Antibody Fv variants against a Micromonosporaceae DNA-binding protein

The target is a DNA-binding protein from Micromonosporaceae: MAAKVIRLMGAHEIRIRLGGVSRQRAYQITSRADFPKEVADLAQGKVWLTEDVEAWMKAHRRDEAEDGV

The starting Fv, with its heavy chain (HC) and light chain (LC) each numbered sequentially: VH: EVQLVQSGAEVKKPGESLKISCKGSGYRFTKSDVGWVRQMPGKGLEWMGIIEPKNSKTRYSPSFQGQVTISADKSITTAYLQWSSLKASDTAMYYCARLRKTPFKTRLHWGQGTLVTVSS VL: DIVMTQTPLSSPVTLGQPASISCRSSQSVVNSDNVTYLYWLQQRPGQPPRLLIYEVQERASGVPDRFSGSGAGTDFTLKISRVEAEDVGVYYCMQATKHPFTFGGGTKVEIK

In silico complex, binder last:
């Protein structure tokens, strides 16, 4: 099995993934009780596993899509 | 397109019953809540109560508890506001509102309003 | 019930000048999910209410960027950077954190 690169996201990566939202908006979203738990809390900010953030995004994208039918 | 279409204006006498309707379309009715709002002539907005159509759970503001009944029929995507005995002080514009909150945005849409006039 | 107090009651404004509307809640409107469900609504004359701002500062779809919301905890503000004729109407803050939901008393914006 090939070595796996651990993929991480900080606040900047999350802002981009959310479509270029403001720092305040990203803070609001990542502060939700249902947002994935960070894996590190560095002096420069919190860090998340990319796979956790992507799973959370996928779950809520499906929920958004149901609204327009 | 999301639409909330309310029943037409009503002219009633004190003591009469009334049931007004709010038909939702363009969204999944059971995925949103429906609230009712009163606006007396020349006055502000007052929250009356809300229903979750999926399970028929209702919550009323205290001043409206026992004064009106909120209900829904999910088979025809319609919510209702009902009085068993109207008073002259019930004269107002009544709005229904569709509310759905998601992590990315809030959807809050309003019906056109139903004017209810209660006079002798 | 959470009481929402708006000031001023009336805001006559010269076209192109800013307007600022304050809303104060009697208790925190931060929900247990850590989201602040504080909304701003616009009601133009003869029309139903319209959502302008949700979650304190997020503009609803189609709302011009001259509208901005801010605040935290119990103190919130709606600003219109340059008032236009179409902005005439009554503005309400609304909390949808705790049942029953409640509105501020409204602020009438008008052109002088």
């Amino acid at each position: 099995m090939a070595a796996k690169v651990i993929r991480l996201m900080g606040a900047h990566e999350i802002r981009i993934r959310l479509g270029g939202v403001s720092r305040q908006r990203a803070y609001q979203i990542t502060s939700r009780a249902d947002f994935p738990k960070e894996v590190a809390d560095l002096a420069q900010g919190k860090v998340w596993l990319t796979e956790d953030v992507e799973a959370w995004m996928k779950a809520h994208r499906r929920d958004e899509a149901e609204d327009g039918v | 397109e999301v639409q909330l279409v309310q029943s037409g204006a009503e002219v009633k006498k004190p003591g009469e019953s009334l049931k007004i309707s709010c038909k939702g379309s363009g969204y999944r009715f059971t995925k949103s809540d429906v609230g009712w709002v009163r606006q007396m002539p020349g006055k502000g907005l007052e929250w009356m109560g809300i229903i979750e159509p999926k399970n028929s759970k209702t919550r009323y503001s205290p001043s409206f508890q026992g004064q009106v009944t909120i209900s829904a029929d999910k088979s025809i995507t319609t919510a209702y506001l009902q009085w068993s005995s109207l008073k002259a002080s019930d004269t107002a514009m009544y709005y229904c509102a569709r509310l759905r909150k998601t992590p990315f945005k809030t959807r809050l849409h309003w019906g056109q309003g139903t004017l209810v006039t209660v006079s002798s | 019930d959470i009481v929402m107090t708006q000031t001023p009651l009336s805001s006559p404004v010269t076209l192109g000048q800013p307007a600022s509307i304050s809303c104060r809640s009697s208790q925190s409107v931060v929900n247990s999910d850590n989201v602040t469900y504080l909304y701003w609504l616009q009601q133009r004359p003869g029309q139903p209410p319209r959502l302008l701002i949700y979650e304190v500062q997020e503009r609803a779809s189609g709302v011009p960027d001259r509208f901005s919301g801010s605040g935290a905890g119990t103190d919130f503000t709606l600003k219109i950077s340059r008032v236009e004729a179409e902005d005439v109407g009554v503005y309400y803050c609304m909390q949808a954190t705790k049942h029953p939901f409640t509105f501020g008393g409204g602020t009438k914006v008008e052109i002088k």

All structures and binding effects described here are computational predictions, not measurements.

The first variant combines HC p.Lys31Tyr, HC p.Pro103Glu and LC p.Asn34Tyr. In the starting design, Lys31 in CDR-H1 forms a salt bridge with target Glu66, and Asn34 in CDR-L1 hydrogen bonds to the backbone of target Ser31. Pro103 in CDR-H3 rests against target Arg32, Trp56 and His60 while its backbone hydrogen bonds to Arg25. Predicted binding is reduced, and the complex cannot be modelled reliably. Placing a charge against the target's aromatic rings may be costly, but any of the three mutations could be responsible.

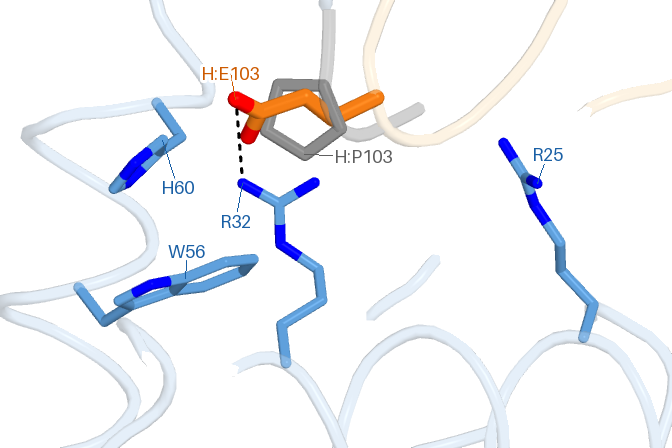
HC p.Pro103Glu, with the old side chain in gray, the new one in orange, and target Arg25, Arg32, Trp56 and His60 in blue. Dashes in these pictures mark polar contacts in a single prediction; only those that persist from model to model count as bonds in the text.

HC p.Arg107Lys changes a CDR-H3 arginine that forms salt bridges with target Glu64 and Asp67. It is predicted to diminish binding relative to the starting design, and no dependable binding mode emerges. Since lysine keeps the charge, the reach or flat shape of arginine's guanidinium group probably matters here.

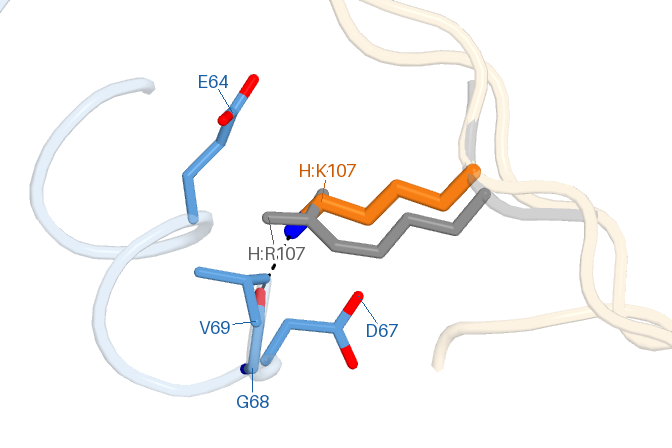
HC p.Arg107Lys beside target Glu64, Asp67, Gly68 and Val69.

The next variant replaces the same arginine through HC p.Arg107Tyr and adds LC p.Gln57Thr and LC p.Glu58Gln in CDR-L2. Gln57 hydrogen bonds to target Gln24 and Gln28, and Glu58 makes a salt bridge with target Arg25. Predicted binding is essentially unchanged, so the starting design stays. Tyr107 only grazes the two acidic partners, Thr57 keeps the bond to target Gln28, and Gln58 lies against target Arg25 and also bonds to Gln28. Elsewhere, HC Lys31 gains a salt bridge to target Asp63, and LC Glu55 loses its backbone bond to target Gln28. Gains and losses may offset one another.

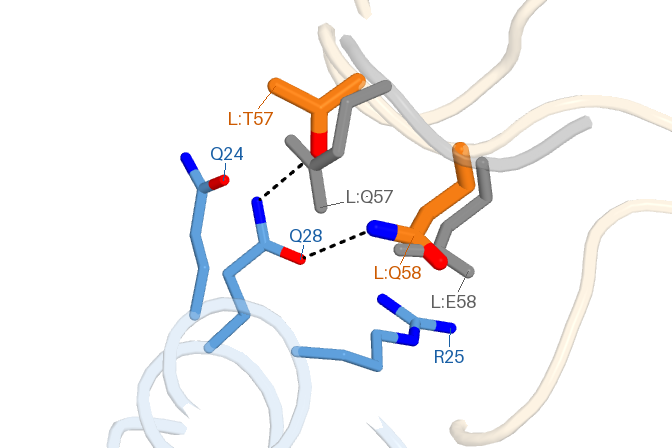
LC p.Gln57Thr and p.Glu58Gln with target Gln24, Arg25 and Gln28.

HC p.Arg98Ser removes another CDR-H3 arginine, one that pairs with target Asp67. Predicted binding is reduced. The placement of the Fv becomes uncertain, but serine is short and neutral, so loss of the salt bridge is a likely cause.

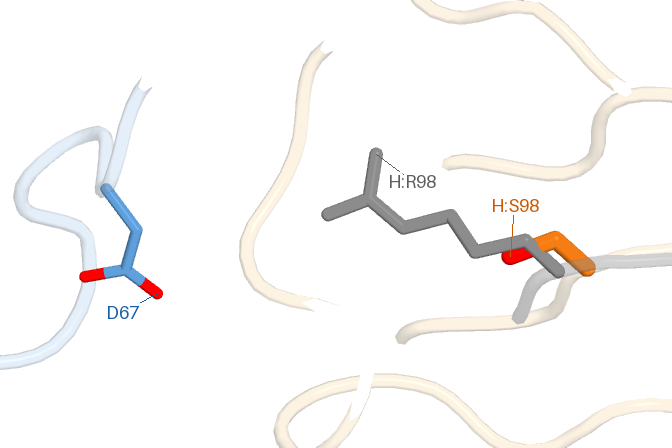
HC p.Arg98Ser and target Asp67.

LC p.Ser32Glu alters a CDR-L1 residue that only brushes target Ala33. The mutation is predicted to boost binding, and this variant becomes the best design so far. Glutamate has the same marginal contact as serine, so direct interactions do not explain the gain.

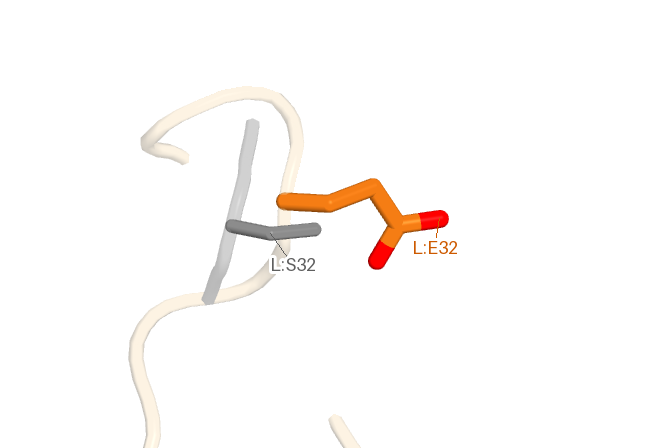
LC p.Ser32Glu, with no target residue near enough to be drawn.

On that background, LC p.Tyr37Phe takes the hydroxyl from a CDR-L1 tyrosine in faint contact with target Arg32. Predicted binding is reduced. Phenylalanine has no consistent contact with the target. A polar group may be useful at this position, though so small a change in contact is weak evidence.

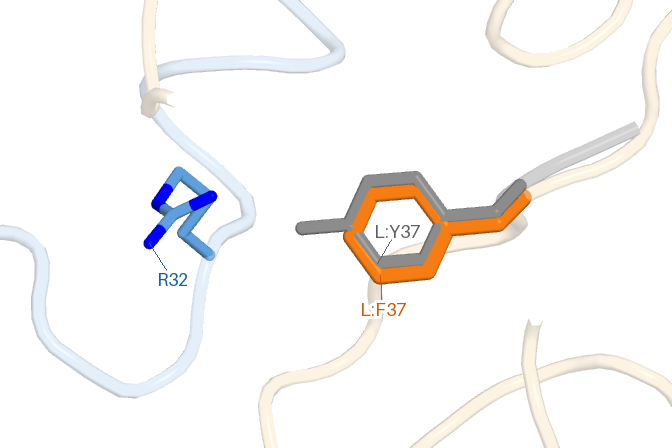
LC p.Tyr37Phe near target Arg32.

LC p.Glu58Asp shortens a side chain that, in the best design so far, lies against target Arg25 without a salt bridge. This is predicted to diminish binding. Aspartate does form the bridge, and HC Phe104 gains contact with target Ile29, but hydrogen bonds disappear between the Phe104 backbone and target Arg25, and from LC Glu55 and Gln57 to target Gln28. The shorter acid may engage the arginine at the expense of the surrounding network.

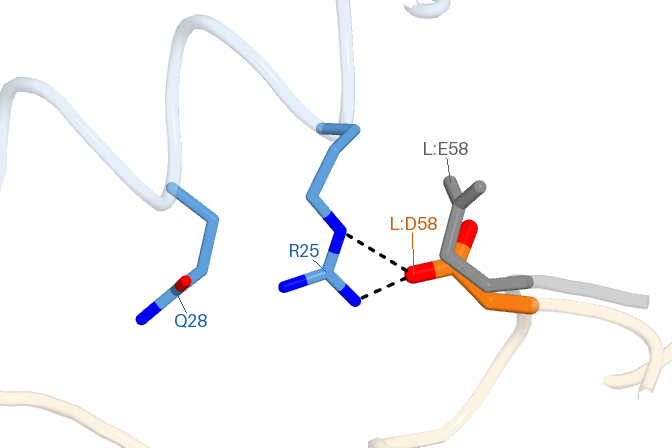
LC p.Glu58Asp with target Arg25 and Gln28.

LC p.Asp33Leu changes a CDR-L1 residue whose backbone hydrogen bonds to the backbone of target Ala33. Predicted binding is improved, and the mutation is carried forward with LC Glu32. Leucine keeps the same bond and adds no clear contact. One possible explanation is that it removes a negative charge close to target Asp34.

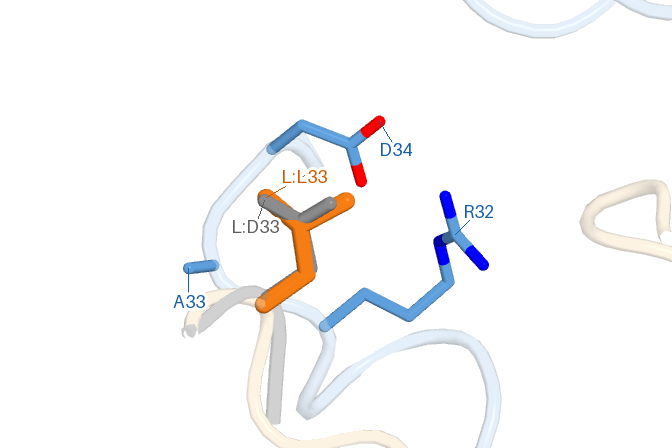
LC p.Asp33Leu alongside target Arg32, Ala33 and Asp34.

HC p.Arg98Lys, HC p.Phe104Met and LC p.Asn34Arg are tried together. Arg98 pairs with target Asp67, and Asn34 bonds to the backbone of target Ser31. Phe104 in CDR-H3 nestles among target Leu18, Trp56, Met57, His60, Arg61 and Glu64, with its backbone bonded to Arg25. The combination is predicted to diminish binding. Lys98 has no lasting target contact, and Met104 keeps the backbone bond but packs only against target Leu18 and Glu64. Arg34 retains the bond to target Ser31 and adds contact with Ala33. The HC losses look the likelier cause, although the mutations are not separated.

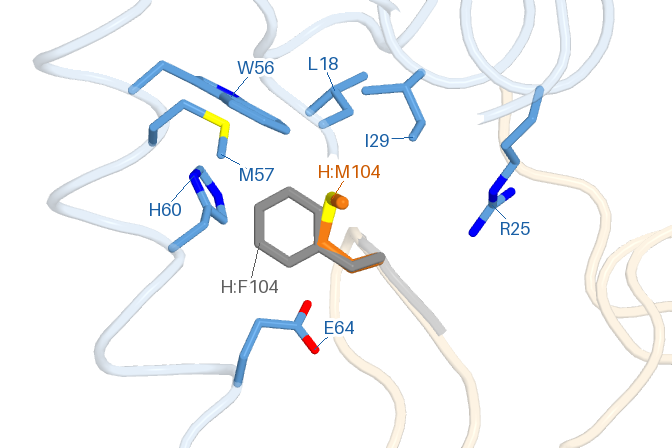
HC p.Phe104Met among target Leu18, Arg25, Trp56, Met57, His60 and Glu64.

HC p.Phe104Arg, on its own, puts a charged side chain in place of that closely surrounded ring. Predicted binding is greatly reduced. Arginine forms a salt bridge with target Glu64 and a hydrogen bond to the backbone of target Leu18, but gives up the packing against Trp56, Met57, His60 and Arg61. HC Arg107 loses its own bridge to target Glu64, while target Arg25 loses its hydrogen bond with HC Pro103 and its bridge with LC Glu58. New polar contacts apparently cannot make up for the aromatic packing and the disturbed neighbours.

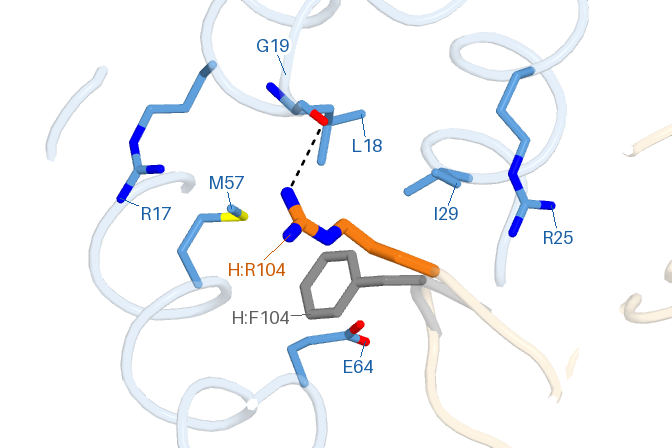
HC p.Phe104Arg with target Leu18, Arg25, Ile29, Met57 and Glu64.

LC p.Thr97Gly removes a CDR-L3 side chain that has no persistent contact with the target. Predicted binding is about the same, and the best design so far keeps threonine. Glycine does not engage the target either, which fits a position outside the interface.

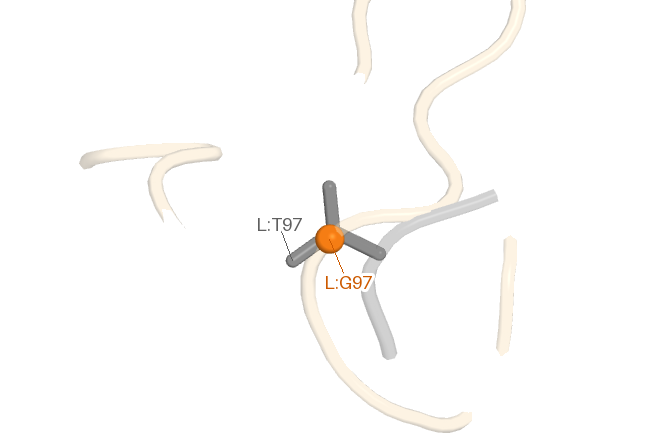
LC p.Thr97Gly, with no target residue close enough to show.

The next variant joins LC p.Tyr37Glu and LC p.Glu58Gln with LC p.Thr97Gly. Tyr37 skims target Arg32, Glu58 now both lies against and forms a salt bridge with target Arg25, and Thr97 has no regular partner. Together they are predicted to boost binding, and all three are carried forward. Gln58 still rests on target Arg25 without the bridge, while Glu37 and Gly97 make no stable target contact, leaving the gain unexplained by contacts. Because Gly97 alone is neutral, the benefit probably involves Glu37, Gln58 or the combination.

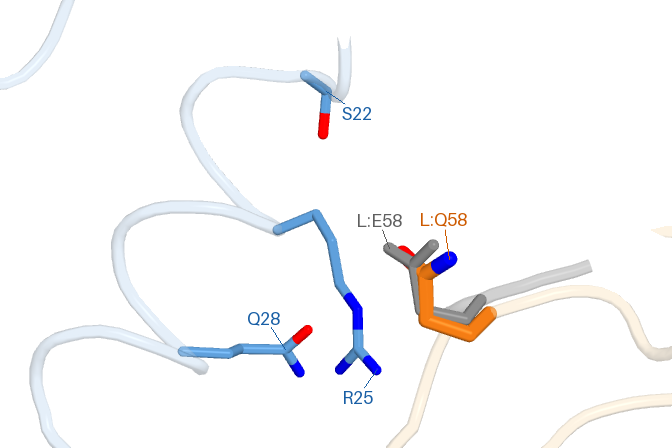
LC p.Glu58Gln near target Ser22, Arg25 and Gln28.

HC p.Arg107Pro replaces the arginine that still bridges target Glu64 and Asp67 in this new background. Predicted binding is sharply reduced, with no trustworthy model of the complex. Proline cannot form either salt bridge, and its constrained backbone may also distort CDR-H3, which could explain why it fares worse than the earlier replacements.

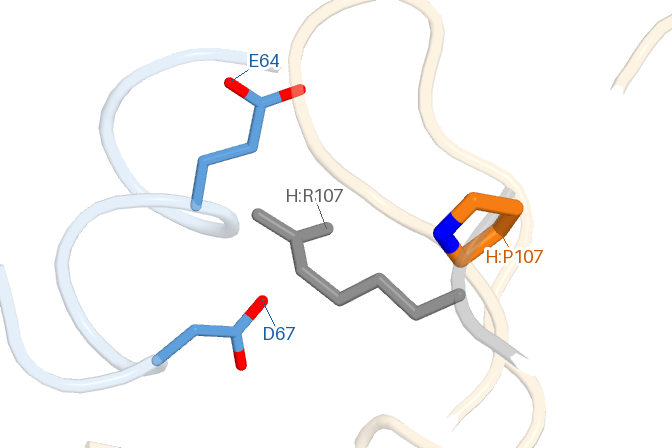
HC p.Arg107Pro with target Glu64 and Asp67.

HC p.Lys105Arg exchanges a CDR-H3 lysine that only just reaches target Arg25 and Glu64. Predicted binding is effectively unchanged, and the mutation is not kept. Arginine packs against target Glu64 and forms a salt bridge with it. That may add little because HC Thr102 and Arg107 already engage the same glutamate.

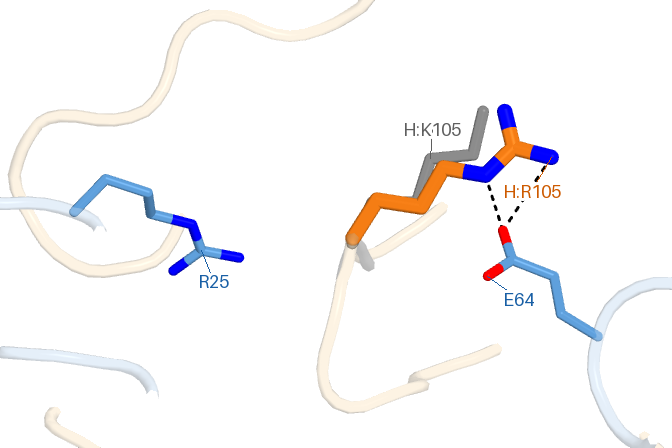
HC p.Lys105Arg with target Arg25 and Glu64.

HC p.Phe104Gln substitutes a neutral, polar side chain for the ring held by target Leu18, Trp56, Met57, His60 and their neighbours. It is predicted to diminish binding severely. Glutamine makes backbone hydrogen bonds to target Arg25 and Glu64 but packs only against Glu64. HC Arg107 loses its bridge to that residue, HC Arg100 its packing against target Asp67, and LC Glu55 its backbone bond to target Gln28. As with methionine and arginine, the likely problem is failure to fill the largely hydrophobic site.

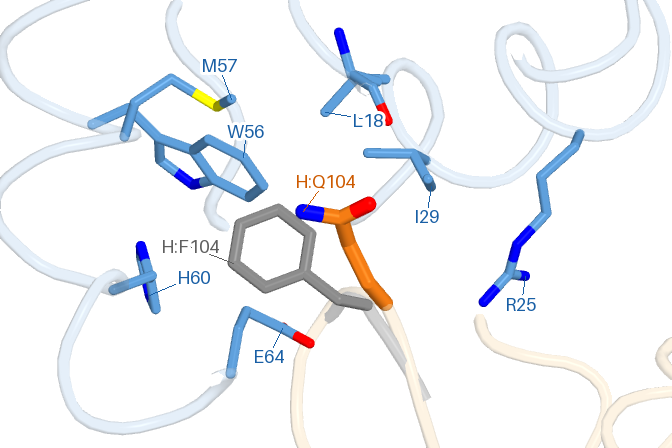
HC p.Phe104Gln among target Leu18, Arg25, Trp56, Met57, His60 and Glu64.

HC p.Arg100Lys changes a CDR-H3 arginine that forms salt bridges with target Asp63 and Asp67 and hydrogen bonds to the Asp63 backbone. Predicted binding is roughly unchanged, and arginine stays. Lysine makes only glancing contact with target Asp63, and HC Lys31 loses its bridge to that residue as well. These interactions seem to contribute less than their appearance suggests, perhaps because water competes well for the charged groups.

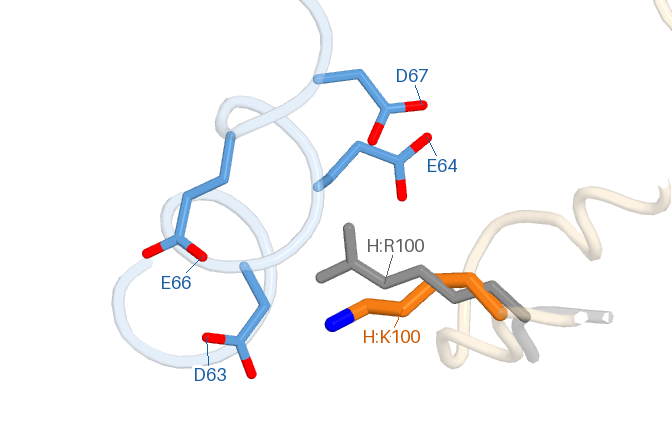
HC p.Arg100Lys beside target Asp63, Glu64, Glu66 and Asp67.

Another variant combines HC p.Tyr27Asn, HC p.Arg28Asn and HC p.Pro103Met. In CDR-H1, Tyr27 lightly contacts target Asp67, and Arg28 lightly contacts target Glu66 and Asp67. Pro103 sits against target Arg32, Trp56 and His60. Predicted binding is greatly reduced, and the binding mode is too uncertain to interpret. Losing proline's fit and rigidity is a plausible cause, but the CDR-H1 mutations, which remove a positive charge near the acidic helix, may also contribute.

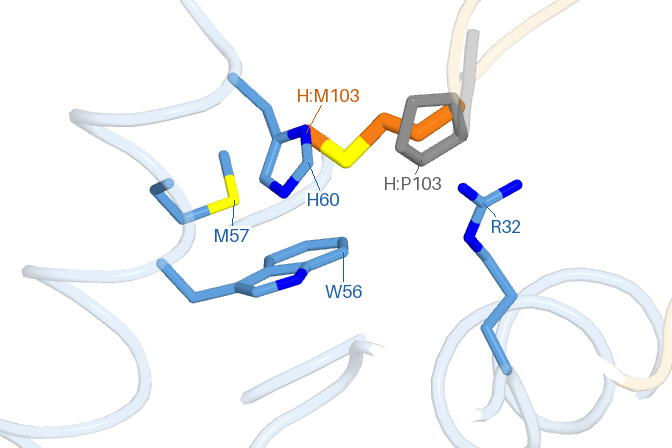
HC p.Pro103Met with target Arg32, Trp56, Met57 and His60.

The best design overall keeps the starting HC and carries LC p.Ser32Glu, p.Asp33Leu, p.Tyr37Glu, p.Glu58Gln and p.Thr97Gly. Its predicted binding is greatly improved over the start, and its interface is modelled with confidence.

Its sequence is: VH: EVQLVQSGAEVKKPGESLKISCKGSGYRFTKSDVGWVRQMPGKGLEWMGIIEPKNSKTRYSPSFQGQVTISADKSITTAYLQWSSLKASDTAMYYCARLRKTPFKTRLHWGQGTLVTVSS VL: DIVMTQTPLSSPVTLGQPASISCRSSQSVVNELNVTELYWLQQRPGQPPRLLIYEVQQRASGVPDRFSGSGAGTDFTLKISRVEAEDVGVYYCMQAGKHPFTFGGGTKVEIK

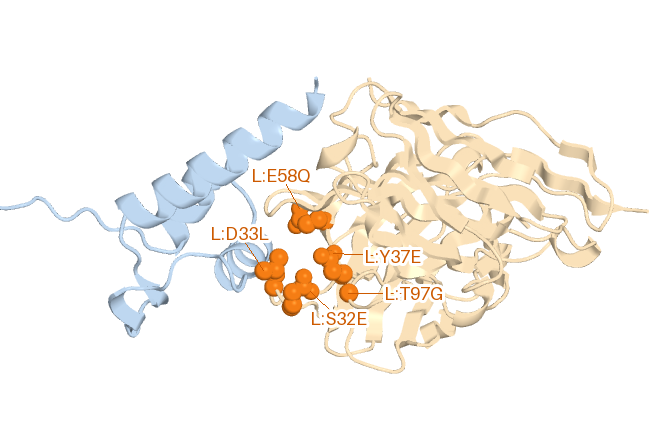
The final complex, with the target in pale blue, the Fv in pale orange and the side chains that differ from the start as orange spheres.

The predictions favor a binder anchored by CDR-H3. The clearest preference is for phenylalanine at HC 104, packed against target Leu18, Trp56, Met57 and His60. Proline at HC 103 is worth keeping, although it is only replaced in combinations. The target's acidic stretch from Asp63 to Asp67 is best met by arginines at HC 98 and 107, with further contacts from HC Lys31 and Thr102. HC 100 and 105 accept either lysine or arginine.

On the LC, the predictions favor glutamate at 32 and leucine at 33, which in the final model touches target Asp34, along with Glu37, Gln58 and Gly97 as a set. LC Asn34 and Val35 hold target Ser31 and Arg32, while LC Glu55, Gln57 and Gln58 cover target Gln24, Arg25 and Gln28. The changes to avoid are polar or charged side chains at HC 104, lysine or proline at HC 107, serine at HC 98, phenylalanine at LC 37 and aspartate at LC 58. An added salt bridge does not by itself improve predicted binding here, especially when it displaces existing packing or hydrogen bonds.